# Single-residue variation of a nanobody at the surface of the PqqD peptide chaperone

The target was the bacterial pyrroloquinoline quinone biosynthesis peptide chaperone PqqD, or possibly one domain of it. The binder was a nanobody, numbered here sequentially along the chain shown. The structures and the effects on binding alike were computed with a structure prediction model; none was measured.

Target sequence: MPDTSATWRPRLASKARLRWDNVEKRHMLVFPEAALLLNETAAEILKLCDGERTVEEIVNTLAHQFVGTDRTLMAEEVMDLLTRIRTRGLLET

Starting nanobody sequence: QVQLVESGGGLVQAGGSLRLSCAASGFTISYSFAAWYRQAPGKEREWVAAITGSRGTTKYADSVKGRFTISRDNAKNTVYLQMNSLKPEDTAVYYCYVRDFNDYWGQGTQVTVSA

Predicted structure:
Amino acid sequence: MPDTSATWRPRLASKARLRWDNVEKRHMLVFPEAALLLNETAAEILKLCDGERTVEEIVNTLAHQFVGTDRTLMAEEVMDLLTRIRTRGLLET
Amino acid sequence: QVQLVESGGGLVQAGGSLRLSCAASGFTISYSFAAWYRQAPGKEREWVAAITGSRGTTKYADSVKGRFTISRDNAKNTVYLQMNSLKPEDTAVYYCYVRDFNDYWGQGTQVTVSA
Repeated sequence: MPDTSATWRPRLASKARLRWDNVEKRHMLVFPEAALLLNETAAEILKLCDGERTVEEIVNTLAHQFVGTDRTLMAEEVMDLLTRIRTRGLLET
Repeated sequence: QVQLVESGGGLVQAGGSLRLSCAASGFTISYSFAAWYRQAPGKEREWVAAITGSRGTTKYADSVKGRFTISRDNAKNTVYLQMNSLKPEDTAVYYCYVRDFNDYWGQGTQVTVSA
């Protein structure tokens, strides 16, 4: 079976979008039921969830942007965040 | 609302043990990065231990390796720090940190290790 990180191209569900919140000075993930205030790592991951790149490509992008970051830990955090978003129904199927 | 409630601190003699607990509510901790930090009087807050999300990879500061163990109990939605062979220099306020979509900190629990 192909590796999910090499073949999966995550995309935010059409009902979910990223917004900048001028009050909190943070990104939020907004959907009909709620808005989730995001830390910097979560916001950067979700910006890359446009259906055009694999999870592996997302991890590579973030690892290059954040020099000195452990790539294995970054990959685990990306997959963990995507799992949480998918569980909420906020990724395209 | 996400809440972190720390417990288990106290006074202990050198060589003793304590187990700190950090109970989370408002989200499921099993996929969240969690860590313990500590701050001794007159010092900056320092990282102590971390446990990663679903894989549960653990990492430790050199000063606590072999003595401290971070763990997670998903059924209780709780992160633990088992502290063995305690030394006076471990005296500090210990803070729980959890990262879901946002960053969350507990209020801290005091650990005092007497000579």

## The starting interface

In the predicted complex, the starting nanobody sat across a target helix and the neighboring strand and loop. CDR3 reached furthest in. Its Phe101 lay among target Leu36, Leu38, Leu81, Arg84, Ile85 and Arg88, while its backbone hydrogen-bonded to target Asn39. Around it, binder Arg99 formed a salt bridge with target Glu77, Asp100 formed one with Arg84, Asn102 hydrogen-bonded to Arg26, and Asp103 hydrogen-bonded to Asn39. CDR2 ran along the acidic face of the helix, where Thr52, Gly53, Ser54 and Arg55 met target Glu76 and Asp80. From CDR1, Tyr31 rested on Thr83 and Arg84.

Each variant below carried one swap and was compared with the template, meaning the best design up to that point.

## The tip of CDR3 and the Leu36–Asn39 segment

When introduced into this binder, Asp103→Leu was predicted to impair binding to the target severely, and the template was kept. Asp103, near the end of CDR3, had hydrogen-bonded to target Asn39 and lain against it. The model settled on no reliable placement for the leucine variant, so its new contacts cannot be described. A likely reason for the loss is that leucine's hydrocarbon side chain cannot hydrogen-bond to Asn39.

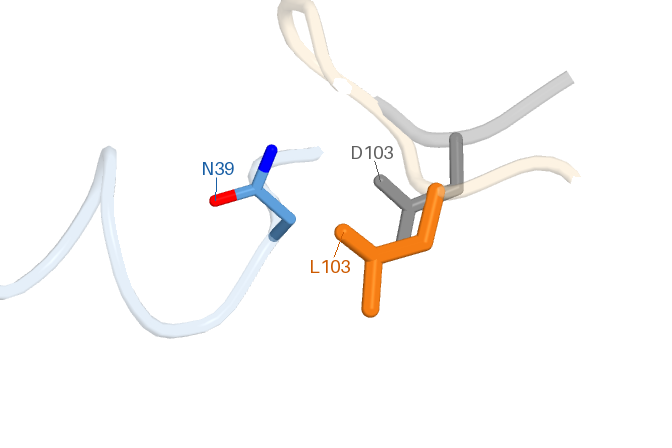
Asp103→Leu beside target Asn39, with the old side chain in gray, the new one in orange and the target residue in blue. These views use one predicted model apiece and draw its polar contacts as dashes; the description keeps to bonds found in a majority of the models.

Versus the template, Phe101→Tyr was predicted to bind worse and was not carried forward. Tyrosine kept most of phenylalanine's contacts with the target leucines, Arg84 and Ile85, as well as the backbone hydrogen bonds to Asn39. Its side chain also hydrogen-bonded to Arg88, which phenylalanine had touched only by packing. The added hydroxyl probably suited these largely nonpolar surroundings poorly, and the new bond did not make up for it.

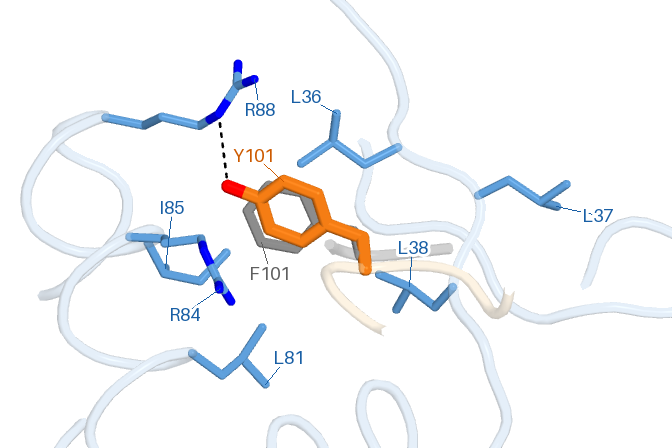
Phe101→Tyr among target residues Leu36, Leu37, Leu38, Leu81, Arg84, Ile85 and Arg88.

If Asn102→Lys was introduced into the binder, binding to the target was expected to weaken, so the template again stood. Asn102 had hydrogen-bonded to target Arg26. No dependable position emerged for the lysine, but it would bring a positive charge towards an arginine that is already positive, and repulsion is a plausible cause.

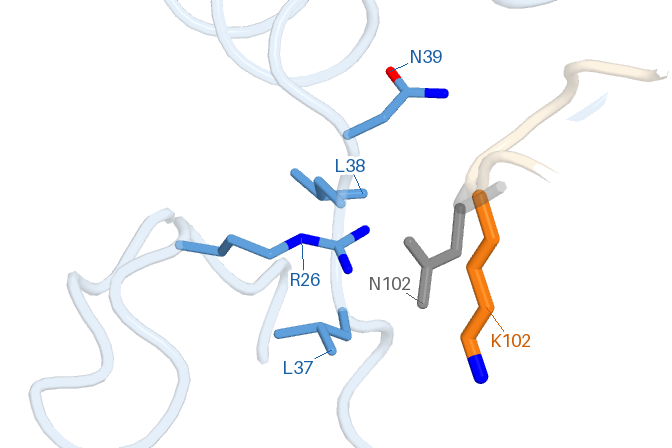
Asn102→Lys near target residues Arg26, Leu37, Leu38 and Asn39.

## CDR2 along the Glu76 face

Predicted affinity of the binder for the target following Gly56→Arg, with the template as reference, was maintained; the swap was not adopted. Gly56 lies at the edge of CDR2 and made only marginal contact with target Glu76. The arginine did no more, despite carrying the opposite charge to that glutamate. It appears to have stayed too peripheral to matter.

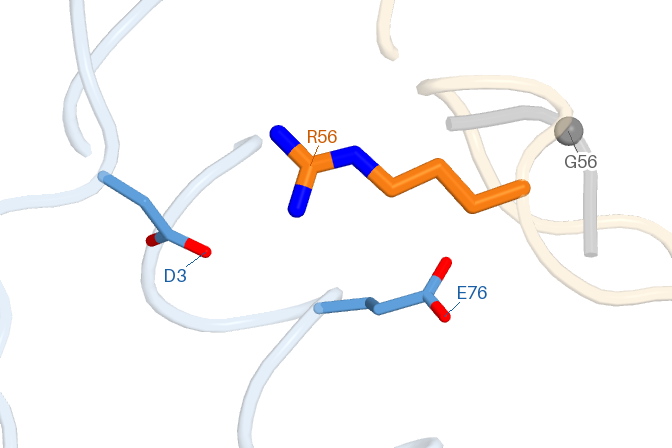
Gly56→Arg near target residues Asp3 and Glu76, with the old binder laid onto the new pose.

Our model estimated that Arg55→Glu diminished binding, and the template was unchanged. Arg55 had rested against target Glu76, with its backbone hydrogen-bonded to the same residue. The glutamate variant gave no trustworthy arrangement to compare. The swap does, however, replace an attractive pairing of charges with two acids facing each other, which probably accounts for the loss.

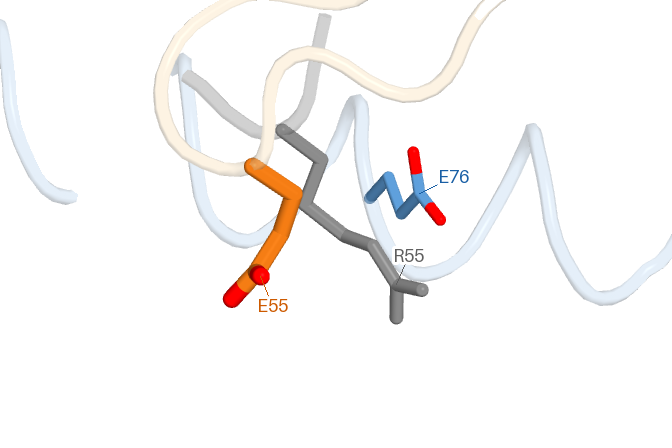
Arg55→Glu beside target Glu76.

## The charged base of CDR3

When introduced into this binder, Arg99→Lys was predicted to improve binding to the target by a large margin, and it became the new template. Arg99 had lain against target Asn39 and formed a salt bridge with Glu77. Lysine kept that salt bridge, but moved from Asn39 to Thr41, which it both touched and hydrogen-bonded. Nearby, the backbones of Gly53 and Ser54 gained hydrogen bonds to Glu76. The smaller positive side chain may simply fit better between Glu77 and Thr41.

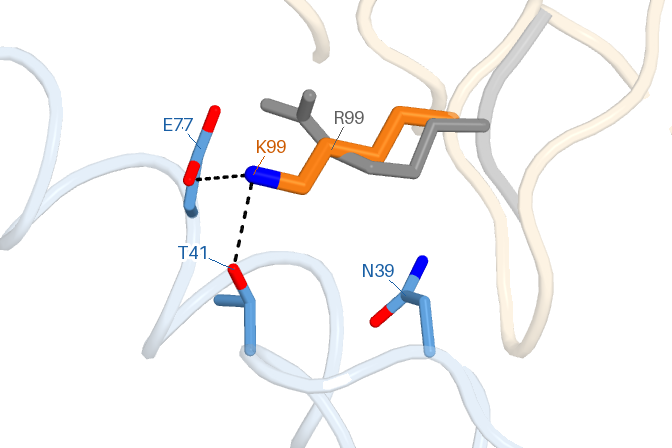
Arg99→Lys with target residues Asn39, Thr41 and Glu77.

Versus the new template, Asp100→Glu was predicted to bind better, and it too was carried forward. Both acids formed a salt bridge with target Arg84 and lay against it. With glutamate, the backbone at this position hydrogen-bonded to Arg84 as well as Asn39, and Lys99 regained contact with Asn39. The longer side chain keeps the negative charge while reaching further, which may suit this arginine-rich patch.

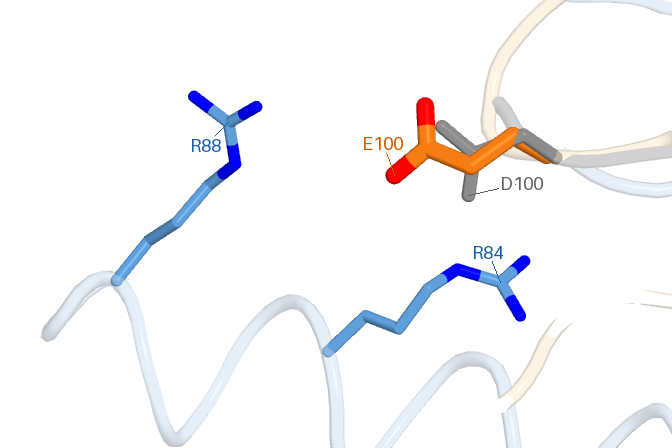
Asp100→Glu facing target residues Arg84 and Arg88.

## CDR2 and CDR1 over the Asp80–Arg84 turn of the helix

If Ser54→Met was introduced into the binder, binding to the target was predicted to weaken, and the template stayed in place. The serine side chain had hydrogen-bonded to target Asp80, and its backbone to both Glu76 and Asp80. Methionine kept only the backbone bond to Asp80 and lay against Thr83 instead. The backbone bonds from Gly53 and Arg55 to Glu76 also disappeared. Methionine cannot replace the serine hydroxyl's bond to an acid, a probable part of the loss.

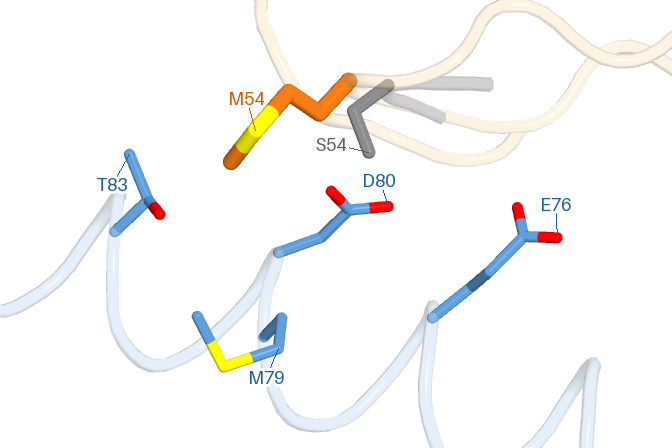
Ser54→Met near target residues Glu76, Met79, Asp80 and Thr83.

Predicted affinity of the binder for the target following Tyr31→Trp, with the template as reference, decreased, so tyrosine was retained. Tyr31 had covered target Asp80, Thr83 and Arg84. Tryptophan touched only Asp80, although the backbone hydrogen bond to Arg84 survived. The salt bridge between binder Glu100 and Arg84 was also lost. The bulkier aromatic ring seems to have been harder to accommodate here.

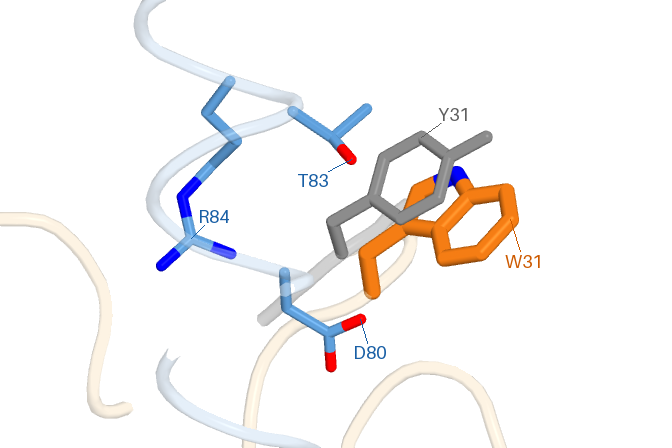
Tyr31→Trp over target residues Asp80, Thr83 and Arg84.

## Asn39, Asp80 and Arg84 across the three loops

Our model estimated that Asp103→Gln strongly diminished binding, and the swap was dropped. Glutamine still lay against target Asn39 but lacked aspartate's hydrogen bond to it. Elsewhere, Lys99 lost its packing against Thr41, and the backbone bonds from Gly53 and Ser54 to Glu76 were gone. The longer, uncharged side chain was evidently no substitute for the compact acid, even though it is polar.

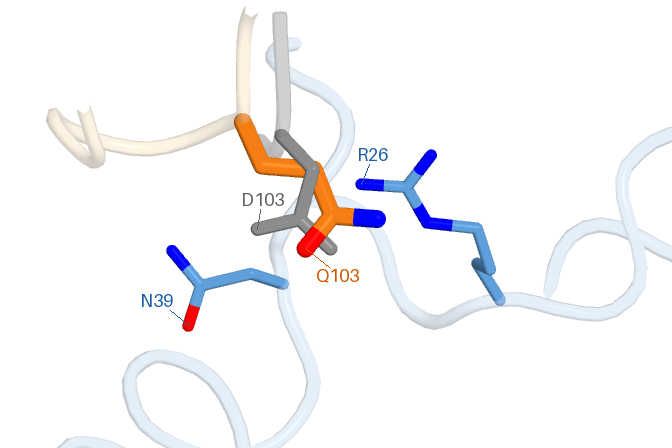
Asp103→Gln near target residues Arg26 and Asn39.

When introduced into this binder, Ser54→Asn was predicted to impair binding to the target, leaving the template as it was. Asparagine can hydrogen-bond, yet its side chain did not recover serine's bond to target Asp80; only the backbone bond to that residue remained. The CDR2 backbone bonds to Glu76 were lost, though Thr57 gained a side-chain bond there. The larger side chain may have been enough to disturb this close contact.

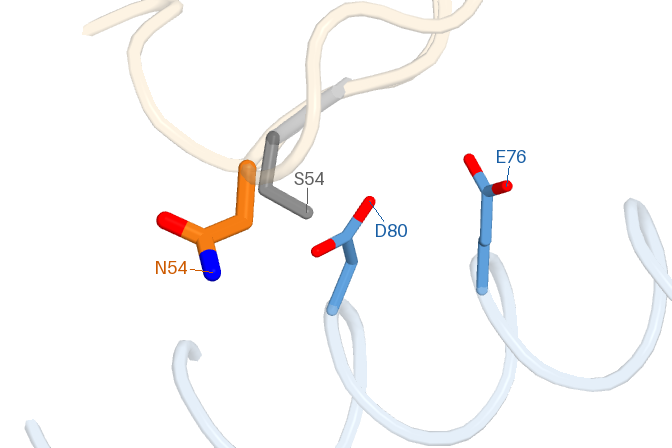
Ser54→Asn near target residues Glu76 and Asp80.

Versus the template, Ser32→Thr was predicted to bind better, and it was carried forward. Ser32, in CDR1, had hardly met target Arg84, whereas threonine lay against it. This came with losses: Lys99 no longer touched Asn39, and the salt bridge from Glu100 to Arg84 was not kept. Threonine's additional methyl group offers more surface to Arg84, which may explain the gain.

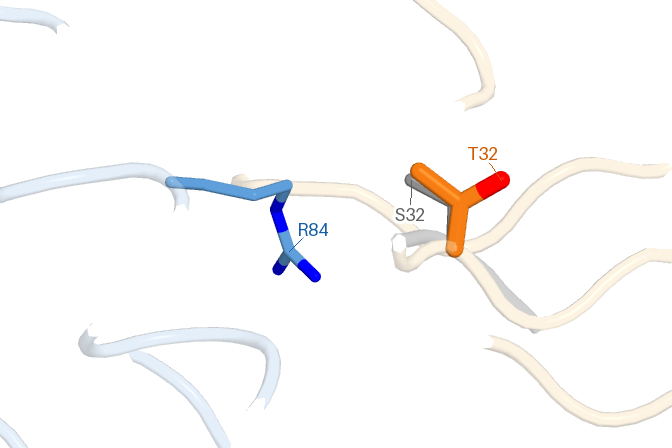
Ser32→Thr beside target Arg84.

If Asp103→Glu was introduced into the binder, binding to the target was expected to weaken, and aspartate was kept. Glutamate retained the negative charge and still touched target Asn39, but without the hydrogen bond. Lys99 also lost its packing against Thr41 and Glu77, and Thr32 its contact with Arg84. The extra length of glutamate is the likely problem, since the charge is unchanged.

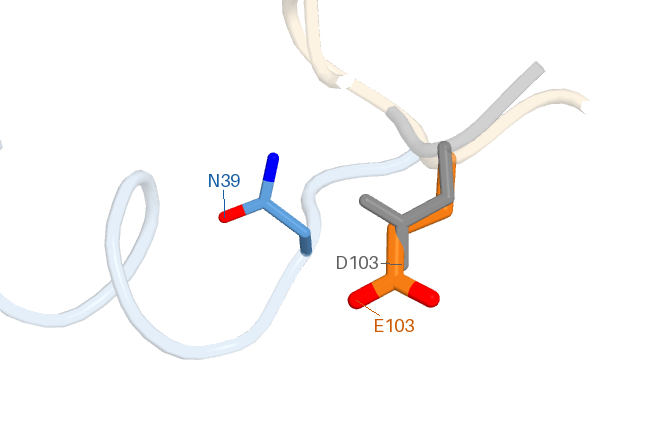
Asp103→Glu beside target Asn39.

## Phe101, Lys99 and Ser54 in the assembled interface

Predicted affinity of the binder for the target following Phe101→Val, with the template as reference, decreased greatly, and the swap was rejected. Valine still touched target Leu36 and Leu38 and kept the backbone bonds to Asn39. It no longer reached Leu81, Arg84, Ile85 or Arg88. Although nonpolar, it is probably too small to fill the space occupied by the aromatic ring.

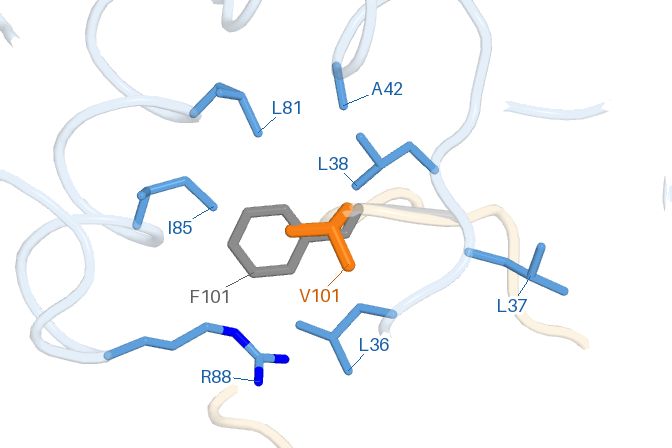
Phe101→Val among target residues Leu36, Leu37, Leu38, Ala42, Leu81, Ile85 and Arg88.

Our model estimated that Lys99→Arg diminished binding, so lysine stayed. Arginine kept the salt bridge with target Glu77 but gave up the hydrogen bond and packing at Thr41, returning to Asn39. Charge was therefore not the difference; the bulkier arginine head group probably fits less well beside Thr41.

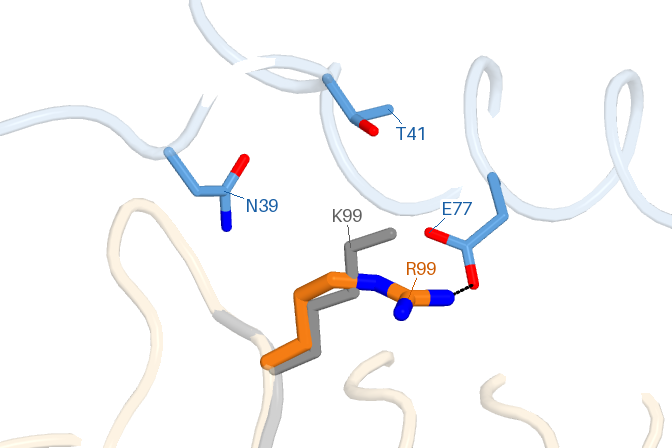
Lys99→Arg with target residues Asn39, Thr41 and Glu77.

When introduced into this binder, Ser54→Arg was predicted to impair binding to the target severely, and the template was kept. Arginine retained a backbone hydrogen bond to target Asp80, but the side-chain bond and the backbone bond to Glu76 were lost. Its positive charge might have been expected to suit these acids, yet no salt bridge formed. Bulk is a possible cause, though the contacts do not fully explain so large a drop.

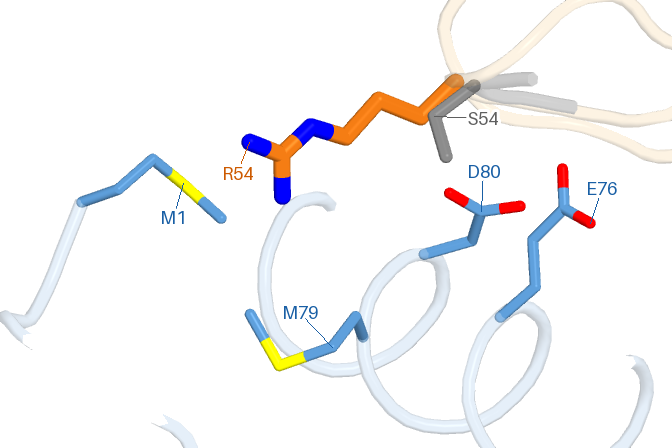
Ser54→Arg near target residues Met1, Glu76, Met79 and Asp80.

Versus the template, Phe101→Thr was predicted to bind far worse and was not adopted. Of the target residues around the phenylalanine ring, threonine packed against Leu38 alone. The backbone bonds to Asn39 persisted, and Glu100 regained its salt bridge with Arg84, but neither offset the loss. A small, partly polar side chain is poorly suited to this nonpolar site.

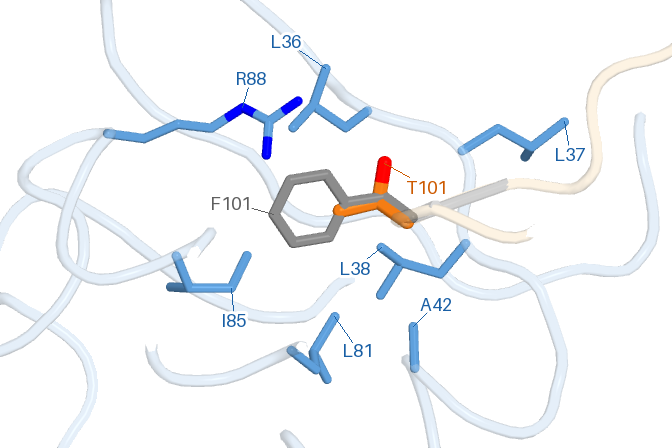
Phe101→Thr among target residues Leu36, Leu37, Leu38, Ala42, Leu81, Ile85 and Arg88.

## The best design

The best design was therefore the last template, which combined Arg99→Lys, Asp100→Glu and Ser32→Thr. It was predicted to bind far better than the starting nanobody, with a confidently modelled interface. In it, Glu100 formed its salt bridge with target Arg88 while still lying against Arg84.

Final nanobody sequence: QVQLVESGGGLVQAGGSLRLSCAASGFTISYTFAAWYRQAPGKEREWVAAITGSRGTTKYADSVKGRFTISRDNAKNTVYLQMNSLKPEDTAVYYCYVKEFNDYWGQGTQVTVSA

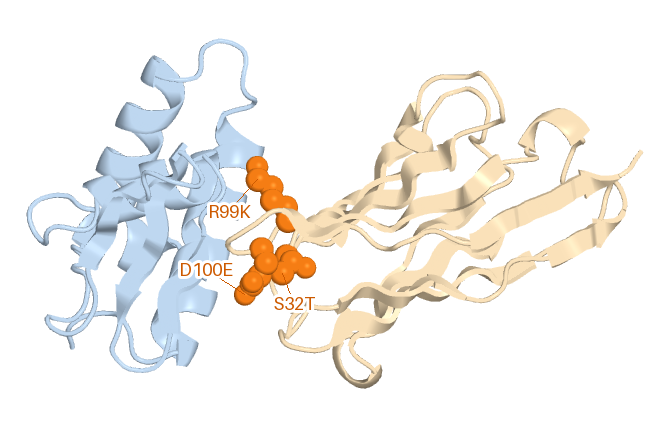
The final complex, with the target in pale blue, the binder in pale orange and the side chains that differ from the start as orange spheres.

## What this target wants from a binder

The predictions favor a large, wholly nonpolar aromatic side chain at position 101, set among target Leu36, Leu38, Leu81 and Ile85. Tyrosine was disfavored there, and the much smaller valine and threonine more heavily. Position 103 favors aspartate, whose hydrogen bond to Asn39 was not reproduced by glutamine or glutamate; leucine was also strongly disfavored.

At position 99, facing Glu77 and Thr41, lysine was preferred to arginine whether the swap was made in one direction or the other. A positive charge alone is therefore not enough. Position 100 favors an acid near Arg84 and Arg88, with glutamate ahead of aspartate.

Along the acidic Glu76–Asp80 face, the predictions favor a small hydroxyl side chain at position 54; methionine, asparagine and arginine all lost its bond to Asp80. They also favor avoiding an acid at position 55. Position 56 tolerated arginine without benefit. In CDR1, tyrosine was preferred to tryptophan at position 31, and threonine to serine at position 32, beside Arg84. At position 102, near Arg26, a neutral polar asparagine was preferred to a positively charged lysine.